# An antibody Fv against a Rhodobacterales DUF3168 protein

The starting design is an antibody Fv that sits across the strands of its target, a DUF3168 domain-containing protein from Rhodobacterales.

Target sequence: MEEQLRALLLNDGGISSHVANRVNFGTHPQGQPFPAVVLTTISDSEGYTLQGPNGVSEARVQVDCYADSYGAAKLLSRAVRSLLSGYQNGAFQGVFLAGSRDSREGGSNDAERPYRTSMDFMVQFTNT

Starting design: VH: EVQLVESGGGLIQPGGSLRLSCAASGLTLSDYAMSWVRQAPGKGLEWVSVIGLDDYQLYADSVKGRFTISRDNSKNTLYLQMNSLRAEDTAVYYCARGAFSLDSWGQGTLVTVSS VL: DIQMTQSPSSLSASVGDRVTITCQASQDINYQLNWYQQKPGKAPKLLIYDATRLQTGVPSRFSGSGSGTDFTFTISSLQPEDIATYYCQQSIKTPFTFGQGTRLEIK

This is the structural model for those sequences.
């Protein structure tokens, strides 16, 4: 699931025009610029539906959109939302936007404190 | 002040239909995922359905195909259309704000399905 | 579906007592667990989300701990207004199932 989700984001021109290849799981690599996307799998359910061929797994994925301004973070988040919310194709049986929030990273000055828009998704996917 | 007020409950025979409404004030429904949860008399809580910010919908298996969650953002109102009602659907139905946690709840509306 | 089993089903305690309720998931739910309080005749109220995080406006005598399959809800000093039924709920996989509830009474 995770590799396919990252590829989906990177293959979208609206997202890659902002972040190039800066889509990562876990953390934004130190020293790389913004804007960037960080993906965190908060929870997943492995495909435990073993009673038939319709083994659908679910995962909660947080998508963090970082930028040097509030407006840039929101613009990136809208591109991600436009791609992911309601997405259904291939292994992805459905992608559900459950919430969105804005924040700013800690630090004492603007250069150390990127803006962040976080979105929580439920991702339904087939394991096979 | 956030308030959620359910209505549309009542007595209905098996096989019938009802539409529940949840009127919201103090919040804009389009900014939140919204859920329905039910509680049979004297029983525990049962998750029913959720609608996402872009109207993607998920359902408990026991109601899938019979119930439809929806909302009208211009009226700031959440709906639950309940078709093909069964005796086991008898419950107080709550609307609630959220998906992964439910941080505001209405007072509920009673649906009784009895012949 | 993920089953949520609460223990005990009911308990009585005195004002000022430390009260502990447990919740066990039938599979690993990481920390995707909520605790709700429901007073008689009222709607449920969210107390704790993501296993340990206190909802805004909830008194600090309420707390949660645990991860994986075993979770604990604690009232550090029971107050008379804490008479209620308490529910856990997992939020990792739909349907987002609740425990059967724990009814708390004051002696």
């Amino acid at each position: 699931m995770e590799e396919q989700l990252r590829a989906l984001l990177l293959n979208d021109g609206g997202i890659s025009s902002h972040v190039a290849n800066r889509v990562n799981f876990g953390t934004h690599p130190q020293g790389q610029p913004f804007p960037a996307v960080v993906l965190t799998t908060i929870s997943d359910s492995e495909g435990y539906t073993l009673q038939g061929p319709n083994g659908v797994s679910e995962a909660r994925v947080q998508v963090d959109c970082y930028a040097d301004s509030y407006g840039a973070a929101k613009l990136l988040s809208r591109a991600v939302r436009s791609l992911l919310s309601g997405y259904q194709n291939g292994a992805f049986q459905g992608v559900f936007l459950a919430g969105s929030r804005d924040s700013r990273e800690g630090g004492s000055n603007d250069a150390e404190r990127p803006y962040r828009t976080s979105m929580d998704f439920m991702v339904q996917f087939t394991n096979t | 002040e956030v308030q959620l007020v359910e209505s549309g409950g009542g007595l209905i025979q098996p096989g019938g239909s009802l539409r529940l409404s949840c009127a919201a004030s103090g919040l804009t429904l389009s900014d939140y995922a919204m859920s329905w949860v039910r509680q049979a008399p004297g029983k525990g809580l049962e998750w029913v359905s959720v609608i996402g910010l872009d109207d993607y919908q998920l359902y408990a298996d026991s109601v899938k195909g019979r119930f439809t969650i929806s909302r009208d953002n211009s009226k700031n109102t959440l709906y639950l259309q309940m078709n093909s009602l069964r005796a086991e659907d008898t419950a107080v139905y709550y609307c609630a704000r959220g998906a992964f946690s439910l941080d505001s709840w209405g007072q509920g509306t009673l649906v009784t399905v009895s012949s | 579906d993920i089953q949520m089993t609460q223990s005990p089903s009911s308990l009585s305690a005195s004002v000022g007592d430390r009260v502990t309720i447990t919740c066990q998931a039938s599979q690993d739910i990481n920390y995707q667990l909520n605790w709700y309080q429901q007073k008689p005749g009222k709607a449920p109220k969210l107390l704790i989300y993501d296993a340990t995080r206190l909802q805004t406006g909830v008194p600090s005598r309420f707390s949660g701990s645990g991860s994986g399959t075993d979770f604990t809800f604690t009232i550090s000093s029971l107050q008379p207004e804490d008479i209620a039924t308490y529910y856990c709920q997992q939020s990792i996989k739909t349907p987002f199932t609740f425990g059967q509830g724990t009814r708390l009474e004051i002696k």

All structures and binding effects here are predicted, and none is measured. Binder residues carry H: or L: for the heavy or light chain, and target residues have no prefix. Numbering is sequential along each chain rather than by an antibody scheme.

In CDR-H2, H:V50, H:Y56 and H:L58 gather around F96, H:L53 pairs its backbone with that of L97, and H:D54 forms a salt bridge with R81. H:F100 of CDR-H3 lies against R60, A98 and M122. The light chain covers I42, S43 and S45, with L:T94 hydrogen-bonded to E58 and L:D50 paired with R60. Each mutant is made from the best design so far, the incumbent, and compared with it.

## CDR-H2 beside R81 and L97

With H:D54W, predicted affinity falls sharply. The aspartate offers a negative charge to R81 and a hydrogen bond to S85. Tryptophan is bulky and uncharged, so losing the salt bridge is a likely cause, though the mutant cannot be placed reliably on the target.

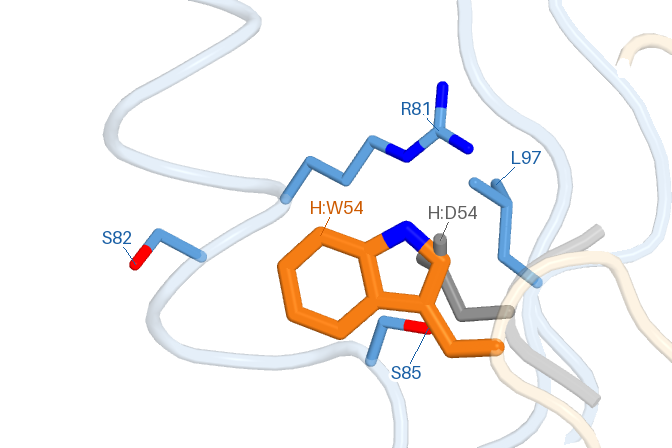
H:D54W overlaid on the earlier pose near R81, S85 and L97, with the old side chain gray, the new one orange and target residues blue. In every panel, a dashed line is a polar contact in that particular model; some don't hold up in repeat predictions, and the text doesn't count them.

The replacement H:L53M is computed to be unfavorable. Leucine rests against R81, L97 and A98 while its backbone bonds to L97. The methionine mutant has no dependable structure, but a longer, more flexible side chain may support that backbone pairing less well.

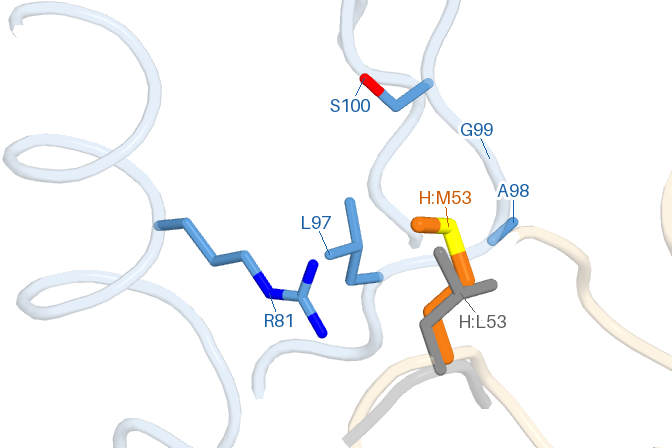
H:L53M beside R81 and the target strand from L97 to S100.

## Around R60 and M122

L:Q32K, in CDR-L1, is expected to give a stronger binder. Glutamine touches I42 and S43 and hydrogen-bonds to R60. Lysine stays against I42 and R60, but gives up that bond and brings two positive charges close together. Meanwhile L:S91 gains hydrogen bonds to R60 and L:D28 reaches S45, so the benefit may come from adjustments nearby. This mutant becomes the incumbent.

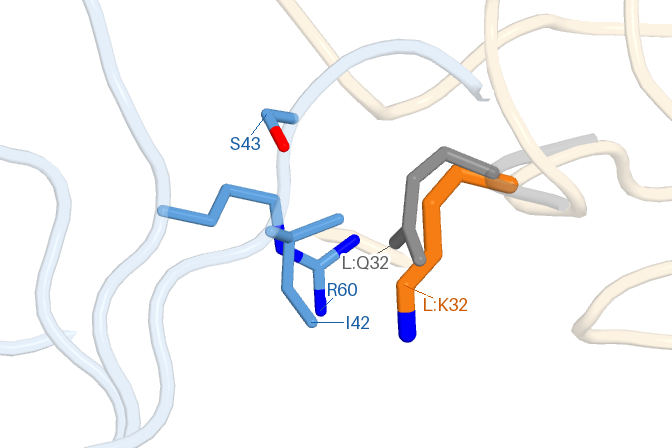
L:Q32K with target residues I42, S43 and R60.

H:F100L is computed to be strongly unfavorable. In the incumbent, the phenyl ring spans R60, A98, D120 and M122. Leucine is also hydrophobic but lacks a broad, flat face, which this patch may need. No trustworthy pose is available to check that reading.

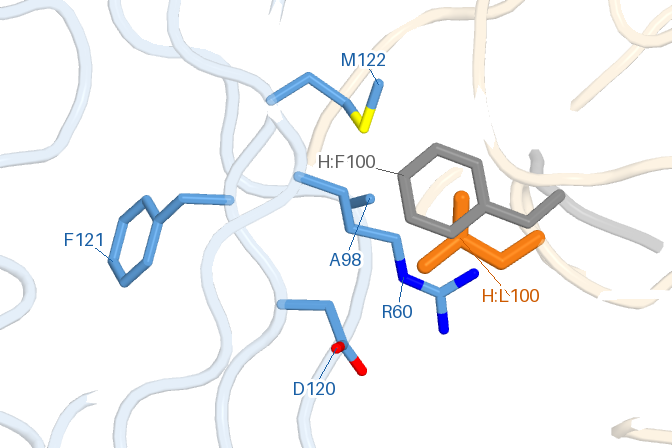
H:F100L among R60, A98, D120, F121 and M122.

Predicted affinity drops steeply with L:F96L, in CDR-L3. This phenylalanine also leans on M122, and aromatic rings generally pack well against methionine. The smaller leucine plausibly leaves a gap, although its placement is uncertain.

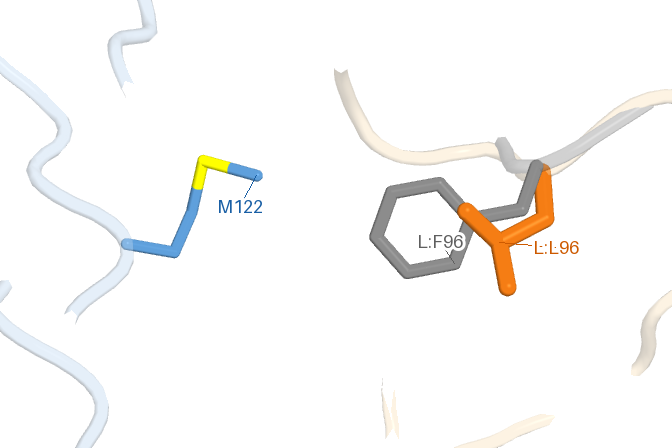
L:F96L overlaid on the earlier pose beside M122.

## CDR-H2 and the light-chain loops near S45

The mutant combining H:G52P, L:D28Y and L:K93H is expected to be a much weaker binder. In the incumbent, H:G52 only grazes F96 and L97, while L:D28 hydrogen-bonds to S45 despite the like charge of nearby D44. L:K93 lies along L50 and E58 and bonds to the backbone of Q51. Proline could distort CDR-H2, and the other replacements could break those polar contacts. The mutant has no reliable pose, and the blame cannot be assigned to any one change.

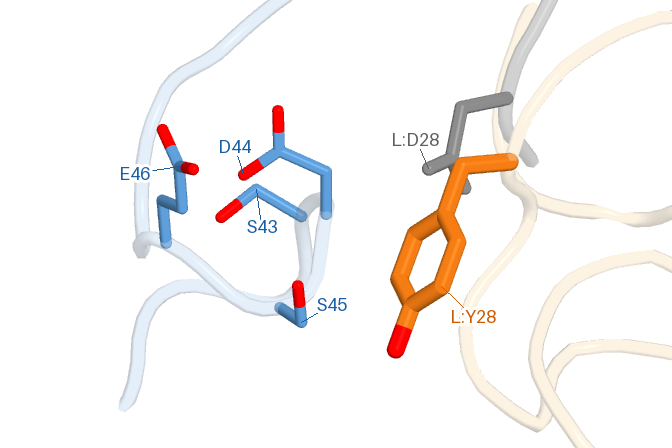
L:D28Y beside the target stretch from S43 to E46.

Together, H:L53I, L:D28S and L:I92M lower predicted affinity by a wide margin. Isoleucine branches closer to the backbone than leucine, which might disturb the pairing of H:L53 with L97. Serine may fall short of S45, and methionine may fit less snugly where L:I92 meets I42 and L50. These remain guesses, since the changes come together and the modelled complex is uncertain.

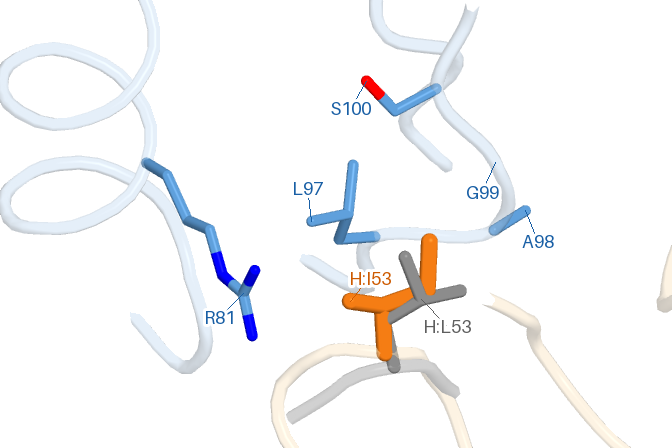
H:L53I with R81, L97, A98 and G99.

Predicted affinity rises with H:Y56Q. The tyrosine lies against G94 and F96. Glutamine keeps contact with F96, touches G86 and adds a hydrogen bond to S85, although H:A99 loses its contact with F96. An amide seems to suit this boundary between a hydrophobic strand residue and a polar loop. The replacement joins L:Q32K in the incumbent.

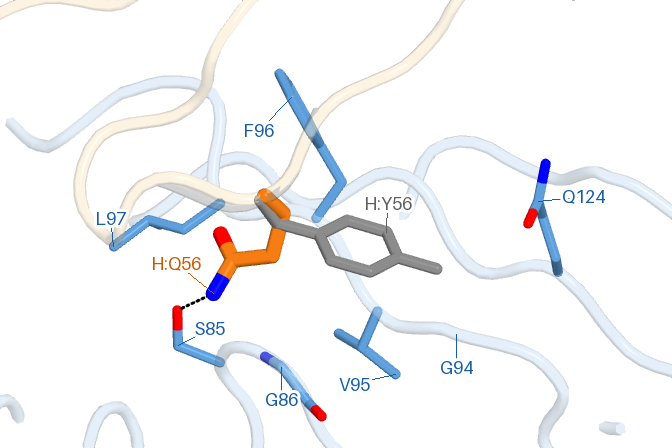
H:Y56Q near S85, G86, G94 and F96.

The combination of H:V50L, L:I92L and L:K93F is computed to be unfavorable. H:V50 sits against F96, whereas leucine there only brushes M122. At L:92, contact moves from I42 and L50 to S43. The new L:F93 covers T49, L50 and E58 but loses lysine's hydrogen bond to the Q51 backbone. R60 also loses its packing with L:K32 and a hydrogen bond with L:S91. The added hydrophobic contact, including H:L58 with M122, apparently fails to offset these losses, though no single replacement is isolated.

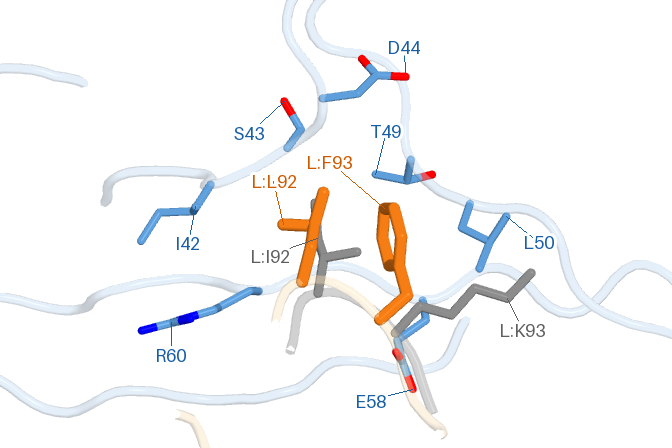
L:K93F and L:I92L with I42, S43, T49, L50 and E58.

## CDR-L1 near I42, and the heavy chain near F96 and A98

Reverting with L:K32Q leaves predicted affinity about the same. Both side chains touch I42 and R60, and glutamine restores the hydrogen bond to R60 in place of a close like charge. The contacts do not explain why lysine is favored earlier but ties here, and they give little reason to think a positive charge is required. The incumbent keeps lysine.

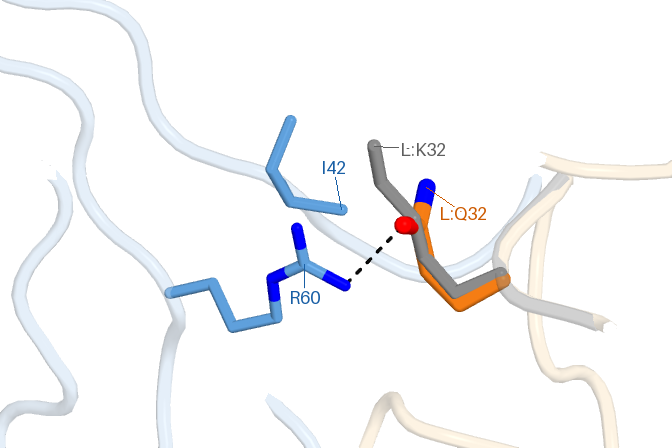
L:K32Q next to I42 and R60.

H:I51S, H:Q56M and L:K32L together are expected to make a weaker binder. Position H:51 has only marginal contact with F96 before and after, though serine could alter packing within the antibody. Methionine at H:56 settles against G94, V95 and F96 without the hydrogen bond to S85, and leucine at L:32 still touches I42 and R60. The lost S85 bond fits the earlier preference for glutamine, but the other replacements may contribute.

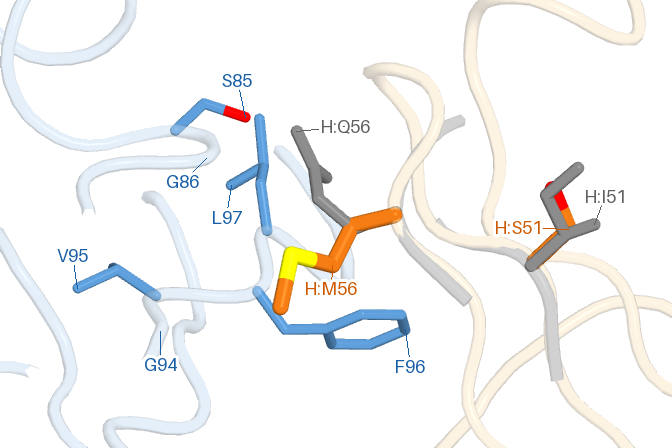
H:Q56M and H:I51S near S85, G94, V95 and F96.

L:N30S is computed to be roughly neutral. Asparagine hydrogen-bonds to the backbone of S43, while the shorter serine scarcely reaches I42 or S43. L:D28 also lets go of S45. These polar contacts therefore seem to add little overall, perhaps because water can replace them. The incumbent stays as it is.

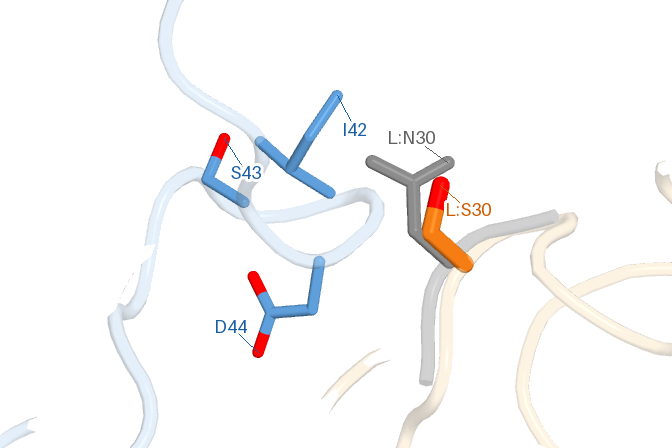
L:N30S beside I42, S43 and D44.

With L:I29V, predicted affinity holds about steady. Neither side chain makes lasting contact with the target, and the neighboring L:N30 gains some packing against S43. The loop appears to tolerate the smaller residue, but the replacement is not carried forward.

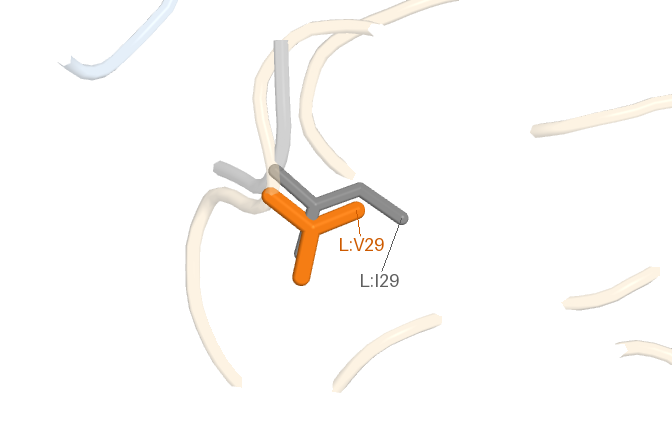
L:I29V, with no target residue close enough to be drawn.

The mutant carrying H:F100W, L:N30S and L:Y31D is computed to be favorable and becomes the incumbent. Tryptophan keeps the contacts with R60, A98 and M122 and extends to D120 and F121. Serine at L:30 gives up the bond to S43, and L:31 has no steady target contact before or after. The pose also shifts: H:L58 reaches M122, L:K32 meets S43 and L:I92 meets S45. L:D28 leaves the like-charged D44 and loses its bond to the S45 backbone.

The larger ring is an appealing explanation, given the poor prediction for leucine at H:100 and the neutral one for L:N30S alone. Its effect cannot, however, be separated from that of L:Y31D or of the combination.

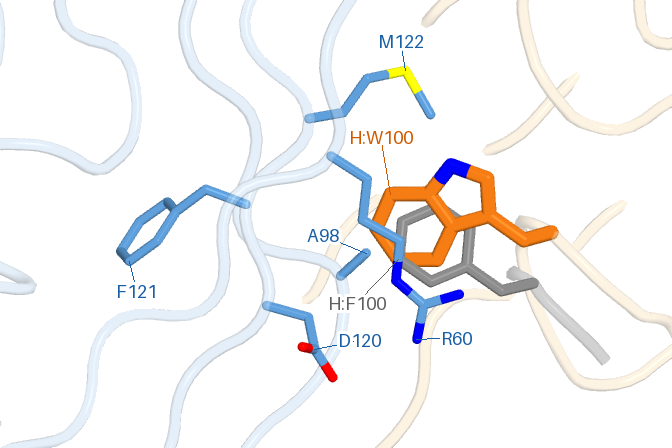
H:F100W among R60, A98, D120, F121 and M122.

## The whole interface

The best design overall carries H:Y56Q, H:F100W, L:N30S, L:Y31D and L:Q32K. It is expected to be a much stronger binder than the starting design, and its interface is modelled with confidence.

Final design: VH: EVQLVESGGGLIQPGGSLRLSCAASGLTLSDYAMSWVRQAPGKGLEWVSVIGLDDQQLYADSVKGRFTISRDNSKNTLYLQMNSLRAEDTAVYYCARGAWSLDSWGQGTLVTVSS VL: DIQMTQSPSSLSASVGDRVTITCQASQDISDKLNWYQQKPGKAPKLLIYDATRLQTGVPSRFSGSGSGTDFTFTISSLQPEDIATYYCQQSIKTPFTFGQGTRLEIK

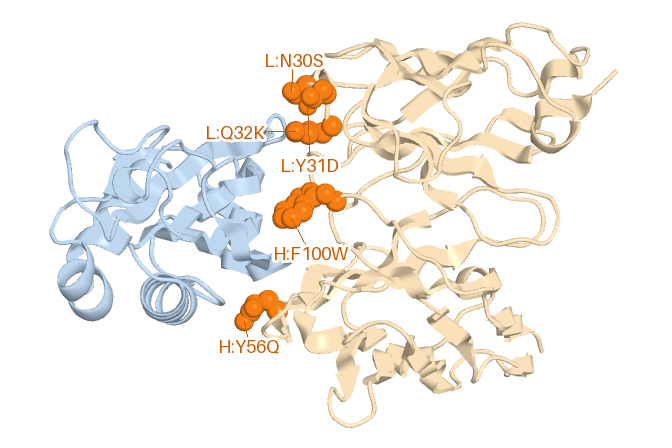
The final complex, with the target pale blue, the binder pale orange and the side chains that differ from the start as orange spheres.

The predictions favor aromatic side chains on the patch formed by R60, A98 and M122: tryptophan or phenylalanine at H:100, and phenylalanine at L:96. In CDR-H2 they favor leucine at H:53 along L97, aspartate at H:54 facing R81, and glutamine at H:56, where it can bond to S85 while touching F96. H:V50 and H:L58 also stay against F96, and L:T94 stays bonded to E58, though none of these is tested alone.

CDR-L1 looks more forgiving, accepting valine at L:29, serine at L:30 and, once H:Q56 is present, either lysine or glutamine at L:32. The predictions argue against shrinking either central aromatic to leucine, putting methionine at H:53, or trading the H:54 charge for bulk. More tentatively, since the evidence comes from combined replacements, they also discourage proline at H:52 and rings in place of the hydrogen-bonding lysine at L:93.